The target is a bacterial protein containing a dienelactone hydrolase domain. Its binding site spans several helices and neighbouring loops, where hydrophobic patches lie among many glutamates.

Target sequence: MTTVILFHSVYGLRPFERGVAERLTVAGHEVFTPDLYEGRVASSIEEGFALKEEIGWSTLCERAERAVADLPADAVLGGFSMGAAVAASVWPKRPETAGILFLHSIAEIPANARRGLPVQVHLADPDIFEPADEVAAWRADAERTPVALEVFIYPGAGHIYTDATLVDYDSEAARLTWSRVERCLAAL

Starting sequence of the 65-residue minibinder: SFRDRLEFGQDVKLLRVVRVWLEEAARARAVLSPGSPEYQEYAPLSRFNERLREALTAMIAEALA

Modelled complex:
């Protein structure tokens, strides 16, 4: 029984994120999926980046801060692709978080990350957004932090392979991802 | 700041996507017949795209240094 917040990708908040929230709610968690784009959605990655630039990173981070403000101090912070970076942006002000979920993207770990904090990362390979050499460098840096890191790689899956509405989708990689996420959340 | 570094990471990812698209456009352009209407229409754009791709490659390399 864990509170979880999941930030959406550059595509905006779509039925996909709500479906993930329903899955985790059935597993016994309380799940929040804030709409950082205020009802706007993209039908392509290009449109998604355009919306991100129009709204502005500072504004997206401020919206994320408001979305976490009333959650329990130990709420798990997570996100999809861009949403992983958004989760990381609120992490320094939430040192009591019970865990971190980086889905489809890596993000810098803040200096105040507590010892033993579960950080679970799920990535496709190859992935033009997450080149293998950059993931390896990030992993080496992250392993020097005090967090309890798990990195899972899904060969042949697309960038946002958990989303059945995209060509990226890989049903077996998605199934395994959610199994691992659910086990992580249950152990908190 | 930490938040600025997170934004920078997102910017680098976008530059990579744009570079890949320009590389794909260059390959697609290279297989067009020089006498075709498509080739004639896109020839100036191909040269511009090549210079932009080179600039993006240099920018990404500098950003990651």
């Amino acid at each position: 029984m864990t509170t979880v917040i999941l930030f959406h990708s550059v595509y905006g908040l779509r039925p996909f994120e709500r479906g993930v929230a329903e899955r985790l709610t059935v597993a016994g968690h309380e799940v929040f999926t804030p709409d950082l784009y205020e009802g706007r959605v993209a039908s392509s990655i290009e449109e998604g980046f355009a919306l991100k630039e129009e709204i502005g990173w500072s504004t997206l981070c401020e919206r994320a801060e408001r979305a976490v403000a009333d959650l329990p101090a130990d709420a798990v912070l997570g996100g999809f692709s861009m949403g992983a970076a958004v989760a990381a942006s609120v992490w320094p002000k939430r040192p009591e978080t019970a865990g971190i979920l980086f889905l489809h993207s890596i993000a810098e770990i803040p200096a105040n990350a507590r010892r033993g904090l579960p950080v679970q990362v799920h990535l496709a390979d190859p992935d033009i957004f997450e080149p293998a050499d950059e993931v390896a460098a990030w992993r080496a840096d992250a392993e020097r932090t005090p967090v309890a890191l798990e990195v899972f790689i899904y060969p042949g899956a697309g960038h946002i392979y958990t989303d059945a509405t995209l060509v990226d989708y890989d049903s077996e990689a998605a199934r395994l991802t959610w199994s691992r996420v659910e086990r992580c959340l249950a152990a908190l | 700041s930490f938040r600025d570094r997170l934004e920078f990471g997102q910017d680098v990812k976008l530059l990579r996507v744009v570079r890949v698209w320009l590389e794909e456009a260059a390959r697609a352009r290279a297989v067009l017949s020089p006498g075709s209407p498509e080739y004639q229409e896109y020839a100036p754009l191909s040269r511009f795209n090549e210079r932009l791709r080179e600039a993006l490659t240099a920018m990404i390399a500098e950003a990651l240094a």

All structures and binding outcomes here are computed, not measured.

The starting binder, our initial lead, engages the target through its first helix. At one end, its Phe2 and Leu6 rest around target Ala88, while its Arg3 and Glu7 meet target Trp57. Further along, binder Lys13 and Arg16 pair with target Glu130 and Glu134, and binder Leu14, Val17 and Trp21 cover target Phe49, Phe129 and Ile45, respectively.

The K13H variant is predicted to bind far worse than the start. Binder Lys13 hydrogen-bonds to target Ser105 and the Ile106 backbone, lies against Phe129 and forms a salt bridge with Glu130. Histidine, shorter and mostly uncharged, probably cannot do the same, although the variant has no reliable pose to inspect.

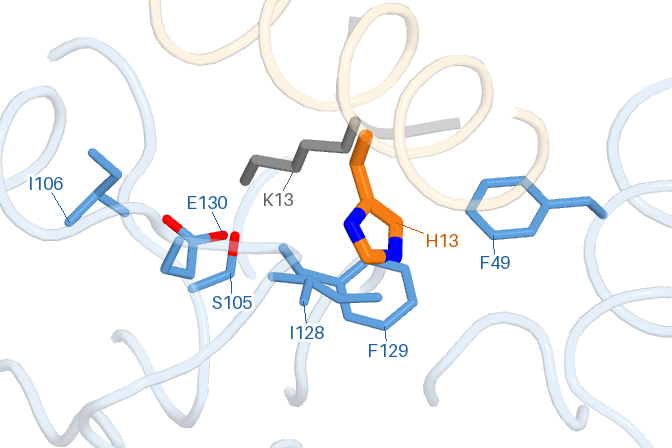
K13H overlaid on the lead's pose, with the old side chain gray, the new one orange, and target residues, including Ser105, Ile106 and Glu130, blue. Throughout, dashed lines are the polar contacts of just the one model drawn; some don't hold up in repeat predictions, and the text doesn't count them.

Together, F2H, R5I and L6R are predicted to bind far worse. In the current lead, Phe2 and Leu6 cover the patch around target Ala88, and Arg5 pairs with target Glu108. Putting polar groups on that patch and removing a salt bridge could both hurt, but the variant's placement is too uncertain to tell.

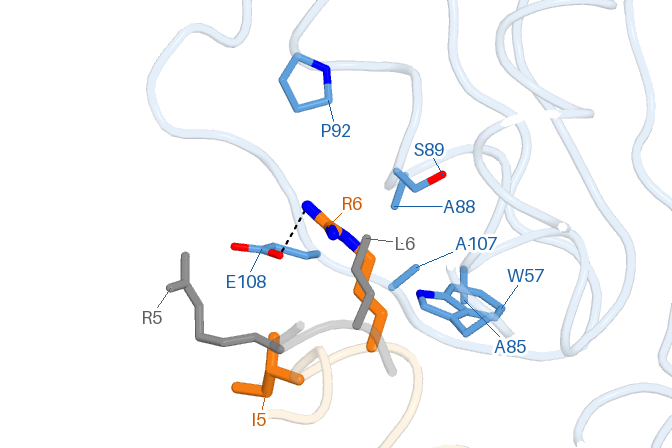
L6R and R5I with target Trp57, Ala88, Ser89 and Glu108.

With S1G, F2Y and E62A, predicted binding is far worse, and no dependable pose emerges. Binder Ser1 and Glu62 have no stable target contacts, whereas Phe2 nestles against target Pro92 and Pro110. The contacts do not reveal which mutation is responsible.

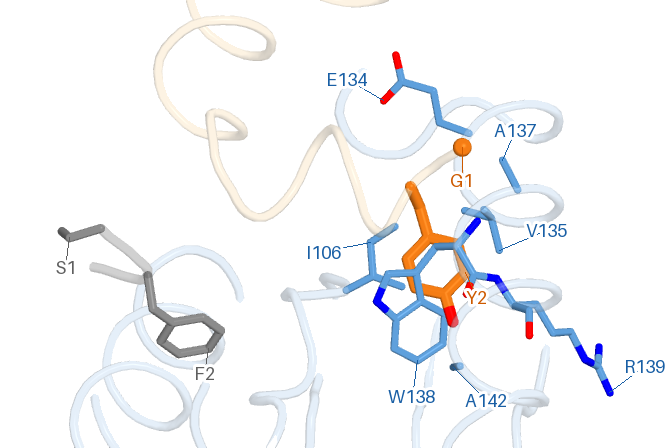
F2Y and S1G overlaid on the lead's pose, with target Ile106, Glu134 and Trp138.

The variant carrying R3M, K13I and L14Y is predicted to bind far worse. It gives up the charges that pair with target Glu65 and Glu130, and enlarges the side chain facing target Phe49. Losing those salt bridges is a plausible cause, though the new contacts cannot be established.

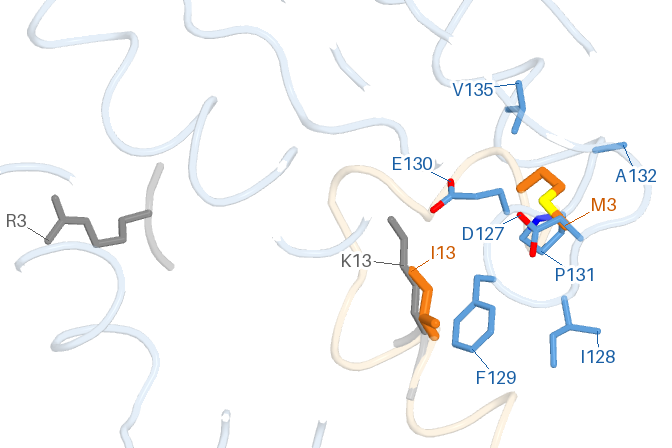
R3M and K13I overlaid on the lead's pose, with target Ile128, Phe129 and Glu130.

R3W alone is predicted to bind far worse. Binder Arg3 runs along target Trp57 and Cys61 and ends in a salt bridge with Glu65. Tryptophan yields no trustworthy pose, suggesting that a bulky neutral ring cannot replace a flexible, positively charged chain here.

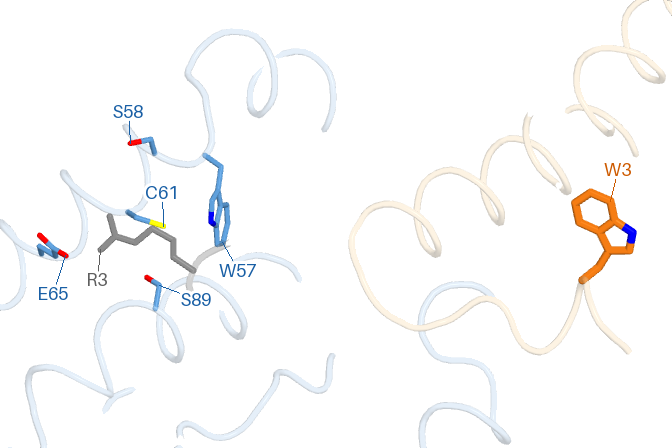
R3W overlaid on the lead's pose, near target Trp57, Cys61 and Glu65.

Combining R3F, E7V and W21N makes predicted binding far worse, so the start remains the current lead. The original residues hold both ends of the interface, around target Trp57 and Glu65 and around target Ile45. Both ends may suffer, but the variant cannot be placed with any certainty.

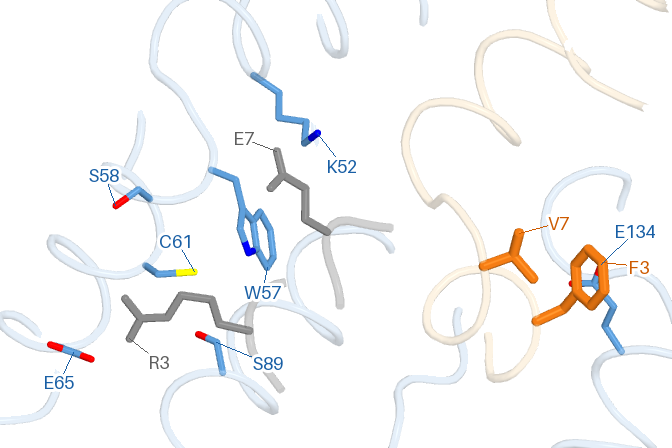
R3F and E7V overlaid on the lead's pose, near target Lys52, Trp57 and Glu65.

M59R is predicted to bind far better and becomes the current lead. Met59, on the binder's second helix, has no lasting target contact, whereas arginine forms a salt bridge with target Glu53. That new charge pair likely drives the gain. Elsewhere, binder Gln10, Arg16 and Phe48 pick up contacts with target Trp57, Ile128 and Glu46, while binder Asp11 loses its salt bridge to target Lys52.

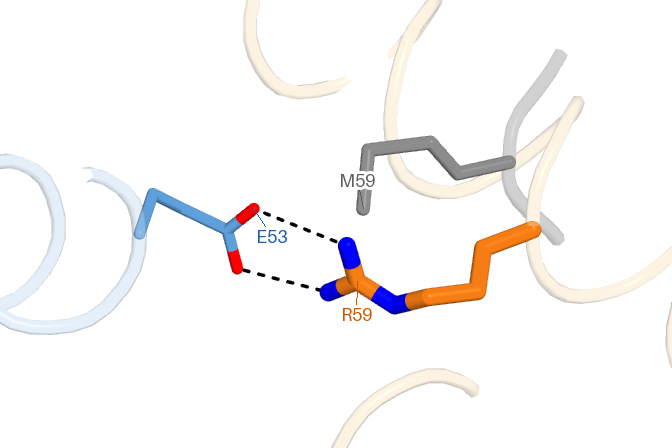
M59R with target Glu53.

Adding F2Y, R3M and R59K gives a variant predicted to bind worse than the current lead. Binder Tyr2 gains hydrogen bonds to the backbone of target Ala88 and Glu108, and Lys59 preserves the pairing with target Glu53. Binder Met3 touches target Cys61 and Ser89 but loses the Glu65 salt bridge and the hydrogen bond to Trp57, making it the likeliest liability.

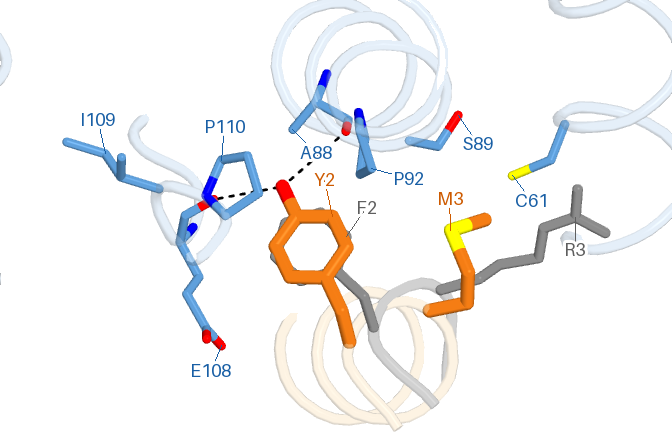
F2Y and R3M with target Cys61, Ala88, Ser89 and Glu108.

V17I, V20F and L52Y leave predicted binding about the same and are not kept. Binder Ile17 meets target Ile128 and Phe129 just as valine does. Binder Phe20 loses valine's contact with Ile128, while Tyr52 reaches target Phe49 as well as Glu53. Binder Lys13 also drops its hydrogen bond to target Ser105, so gains and losses may cancel.

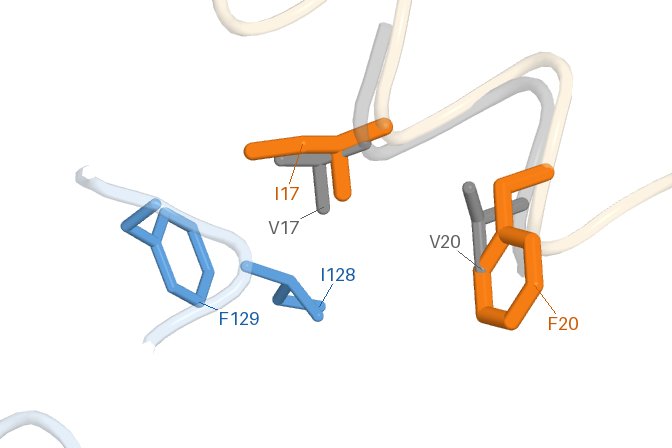
V17I and V20F with target Ile128 and Phe129.

The variant with L14I, W21R and P44R is predicted to bind far better, and all three join M59R in the current lead. Binder Ile14 keeps leucine's contact with target Phe49 and adds Lys52. At binder position 21, arginine gives up tryptophan's contacts with target Phe49 and Phe129, but stays against Ile45 and forms a salt bridge with Glu46. Binder Arg44 pairs with target Glu47, where proline had no steady partner. Matching this acidic patch plausibly helps, though no mutation can be credited individually.

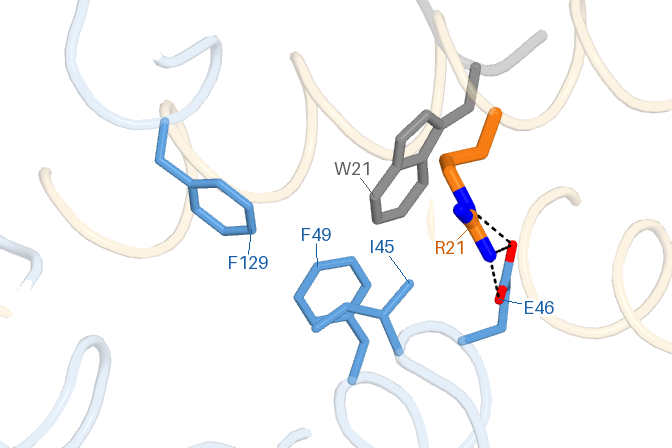
W21R with target Ile45, Glu46, Phe49 and Phe129.

With F2L, E7R and L45Y, the binder is predicted to bind worse. Its Leu2 retains target Pro92 and Glu108 but misses Ile109 and Pro110, while Arg7 still rests on target Trp57. Binder Tyr45 loses leucine's contact with target Glu46, and its neighbours Arg44, Phe48 and Asn49 lose contacts with target Glu46 or Glu47. This loosening of the second helix may explain the decline.

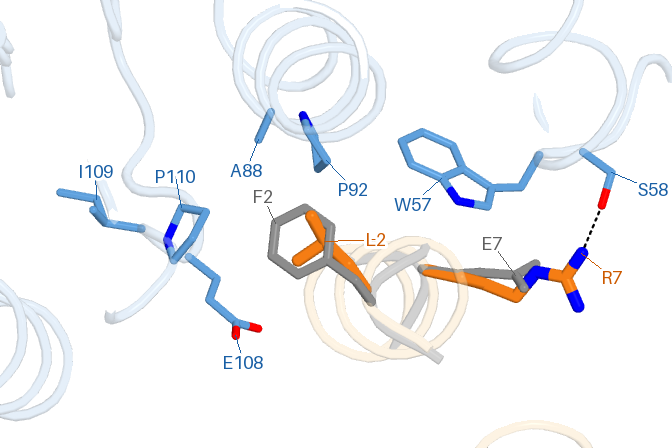
F2L and E7R with target Trp57, Pro92, Glu108 and Pro110.

F2L, R21L and F48Y together are predicted to bind about as well as the current lead, which stays. Binder Leu2 keeps most of phenylalanine's contacts, and Tyr48, like Phe48, lies on target Glu47 and Ala50. Binder Leu21 touches target Glu46 without a salt bridge. That bridge thus seems dispensable here, perhaps offset by extra packing from binder Leu6 and Leu45.

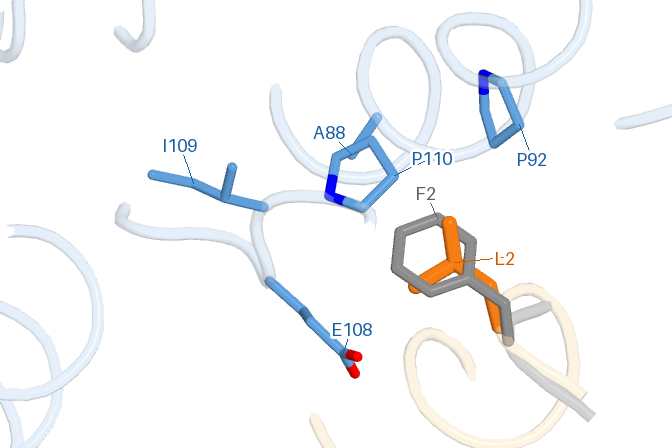
F2L with target Pro92, Glu108, Ile109 and Pro110.

The L6A, E7V and R59Y variant is predicted to bind far worse. Binder Leu6 spans target Trp57, Ala88 and Ser89, but alanine only grazes Trp57, as does the new Val7. Binder Tyr59 loses the salt bridge to target Glu53, and binder Phe2 and Arg3 shed contacts too. Given the earlier effect of M59R alone, the missing charge probably contributes, as may the thinner packing.

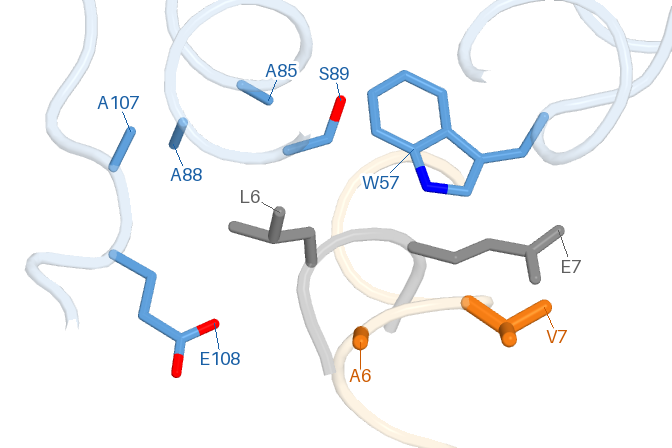
L6A and E7V with target Trp57, Ala88 and Ser89.

On its own, F48I is predicted to bind better and is carried into the current lead. Binder Phe48 lies against target Glu47 and Ala50, whereas isoleucine contacts Glu46 instead. The smaller branched side chain may fit this target helix more comfortably, but the contacts alone do not explain the gain.

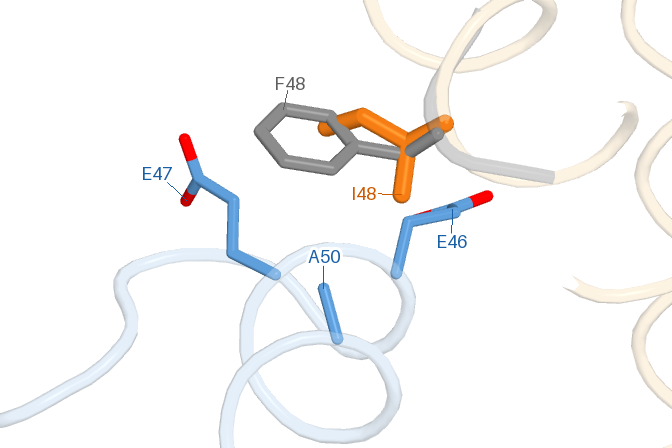
F48I with target Glu46, Glu47 and Ala50.

L45F leaves predicted binding essentially unchanged and is not adopted. Phenylalanine keeps leucine's contact with target Glu46 and adds Ser44, while binder Asn49 stops packing against Glu46. The larger ring appears to be tolerated without net benefit.

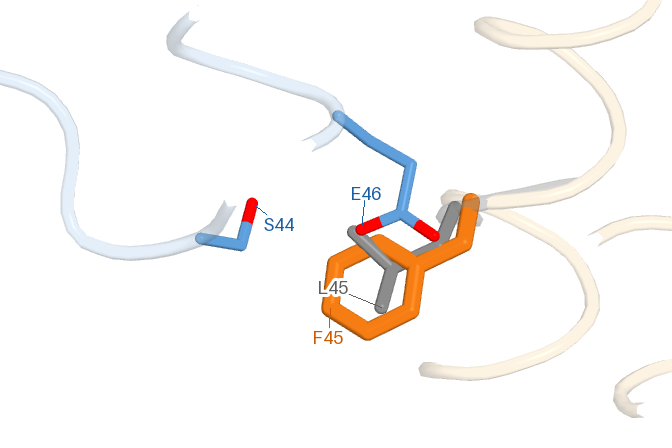
L45F with target Ser44 and Glu46.

The variant with S1G, F2Y and E7Q is predicted to bind about as well as the current lead and does not replace it. Binder position 1 still has no stable contact, and Gln7 rests on target Trp57 as glutamate does. Binder Tyr2 again hydrogen-bonds to the backbone of target Ala88 and Glu108, perhaps only repaying the cost of taking its hydroxyl out of water. S1G and F2Y also appeared in a far worse variant, so that result may reflect E62A or the different starting background.

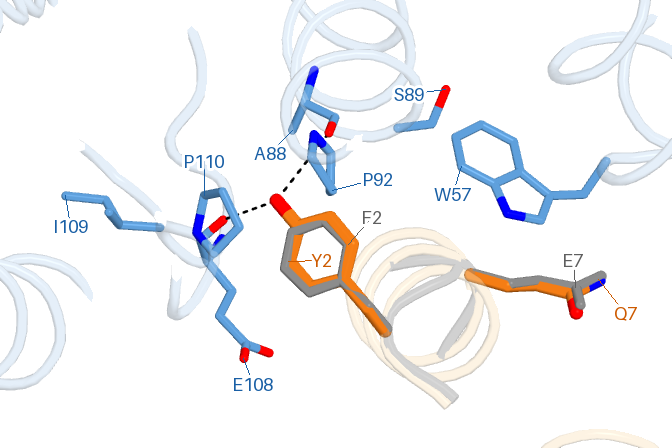
F2Y and E7Q with target Trp57, Ala88, Pro92 and Glu108.

The best design overall carries L14I, W21R, P44R, F48I and M59R, and is predicted to bind far better than the start, with a confidently modelled interface.

Final sequence: SFRDRLEFGQDVKILRVVRVRLEEAARARAVLSPGSPEYQEYARLSRINERLREALTARIAEALA

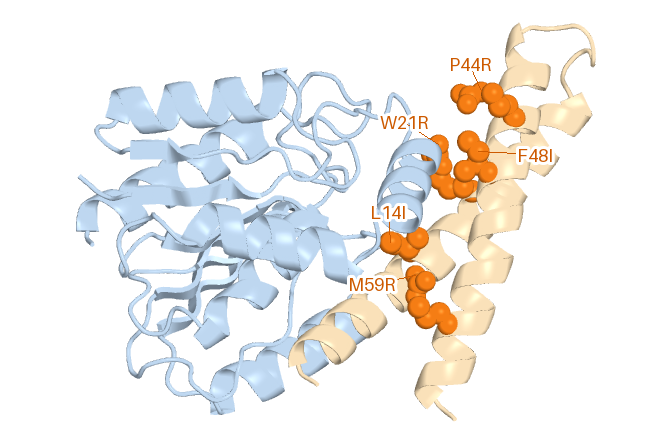
The whole final complex, with the target pale blue, the binder pale orange and the side chains that differ from the start as orange spheres.

Against this target, the predictions favor hydrophobic packing bordered by long, positively charged side chains. On the binder's first helix, they favor Arg3 facing target Glu65 and Lys13 facing target Glu130. Packing comes from binder Leu6 against target Trp57 and Ala88, from Ile14 and Val17 around target Phe49, and from a sizeable side chain at position 2 against target Pro92, where tyrosine or leucine can replace phenylalanine in some combinations.

On the second helix, the clearest preferences are a positive charge at position 59 for target Glu53 and isoleucine over phenylalanine at 48. Arginines at binder positions 21 and 44, facing target Glu46 and Glu47, are favored as a group with Ile14. The predictions argue against removing the charge at 3, 13 or 59 and, less directly, against making position 6 small or charged. Variants with added aromatic bulk at 20, 45 or 52 show no predicted gain.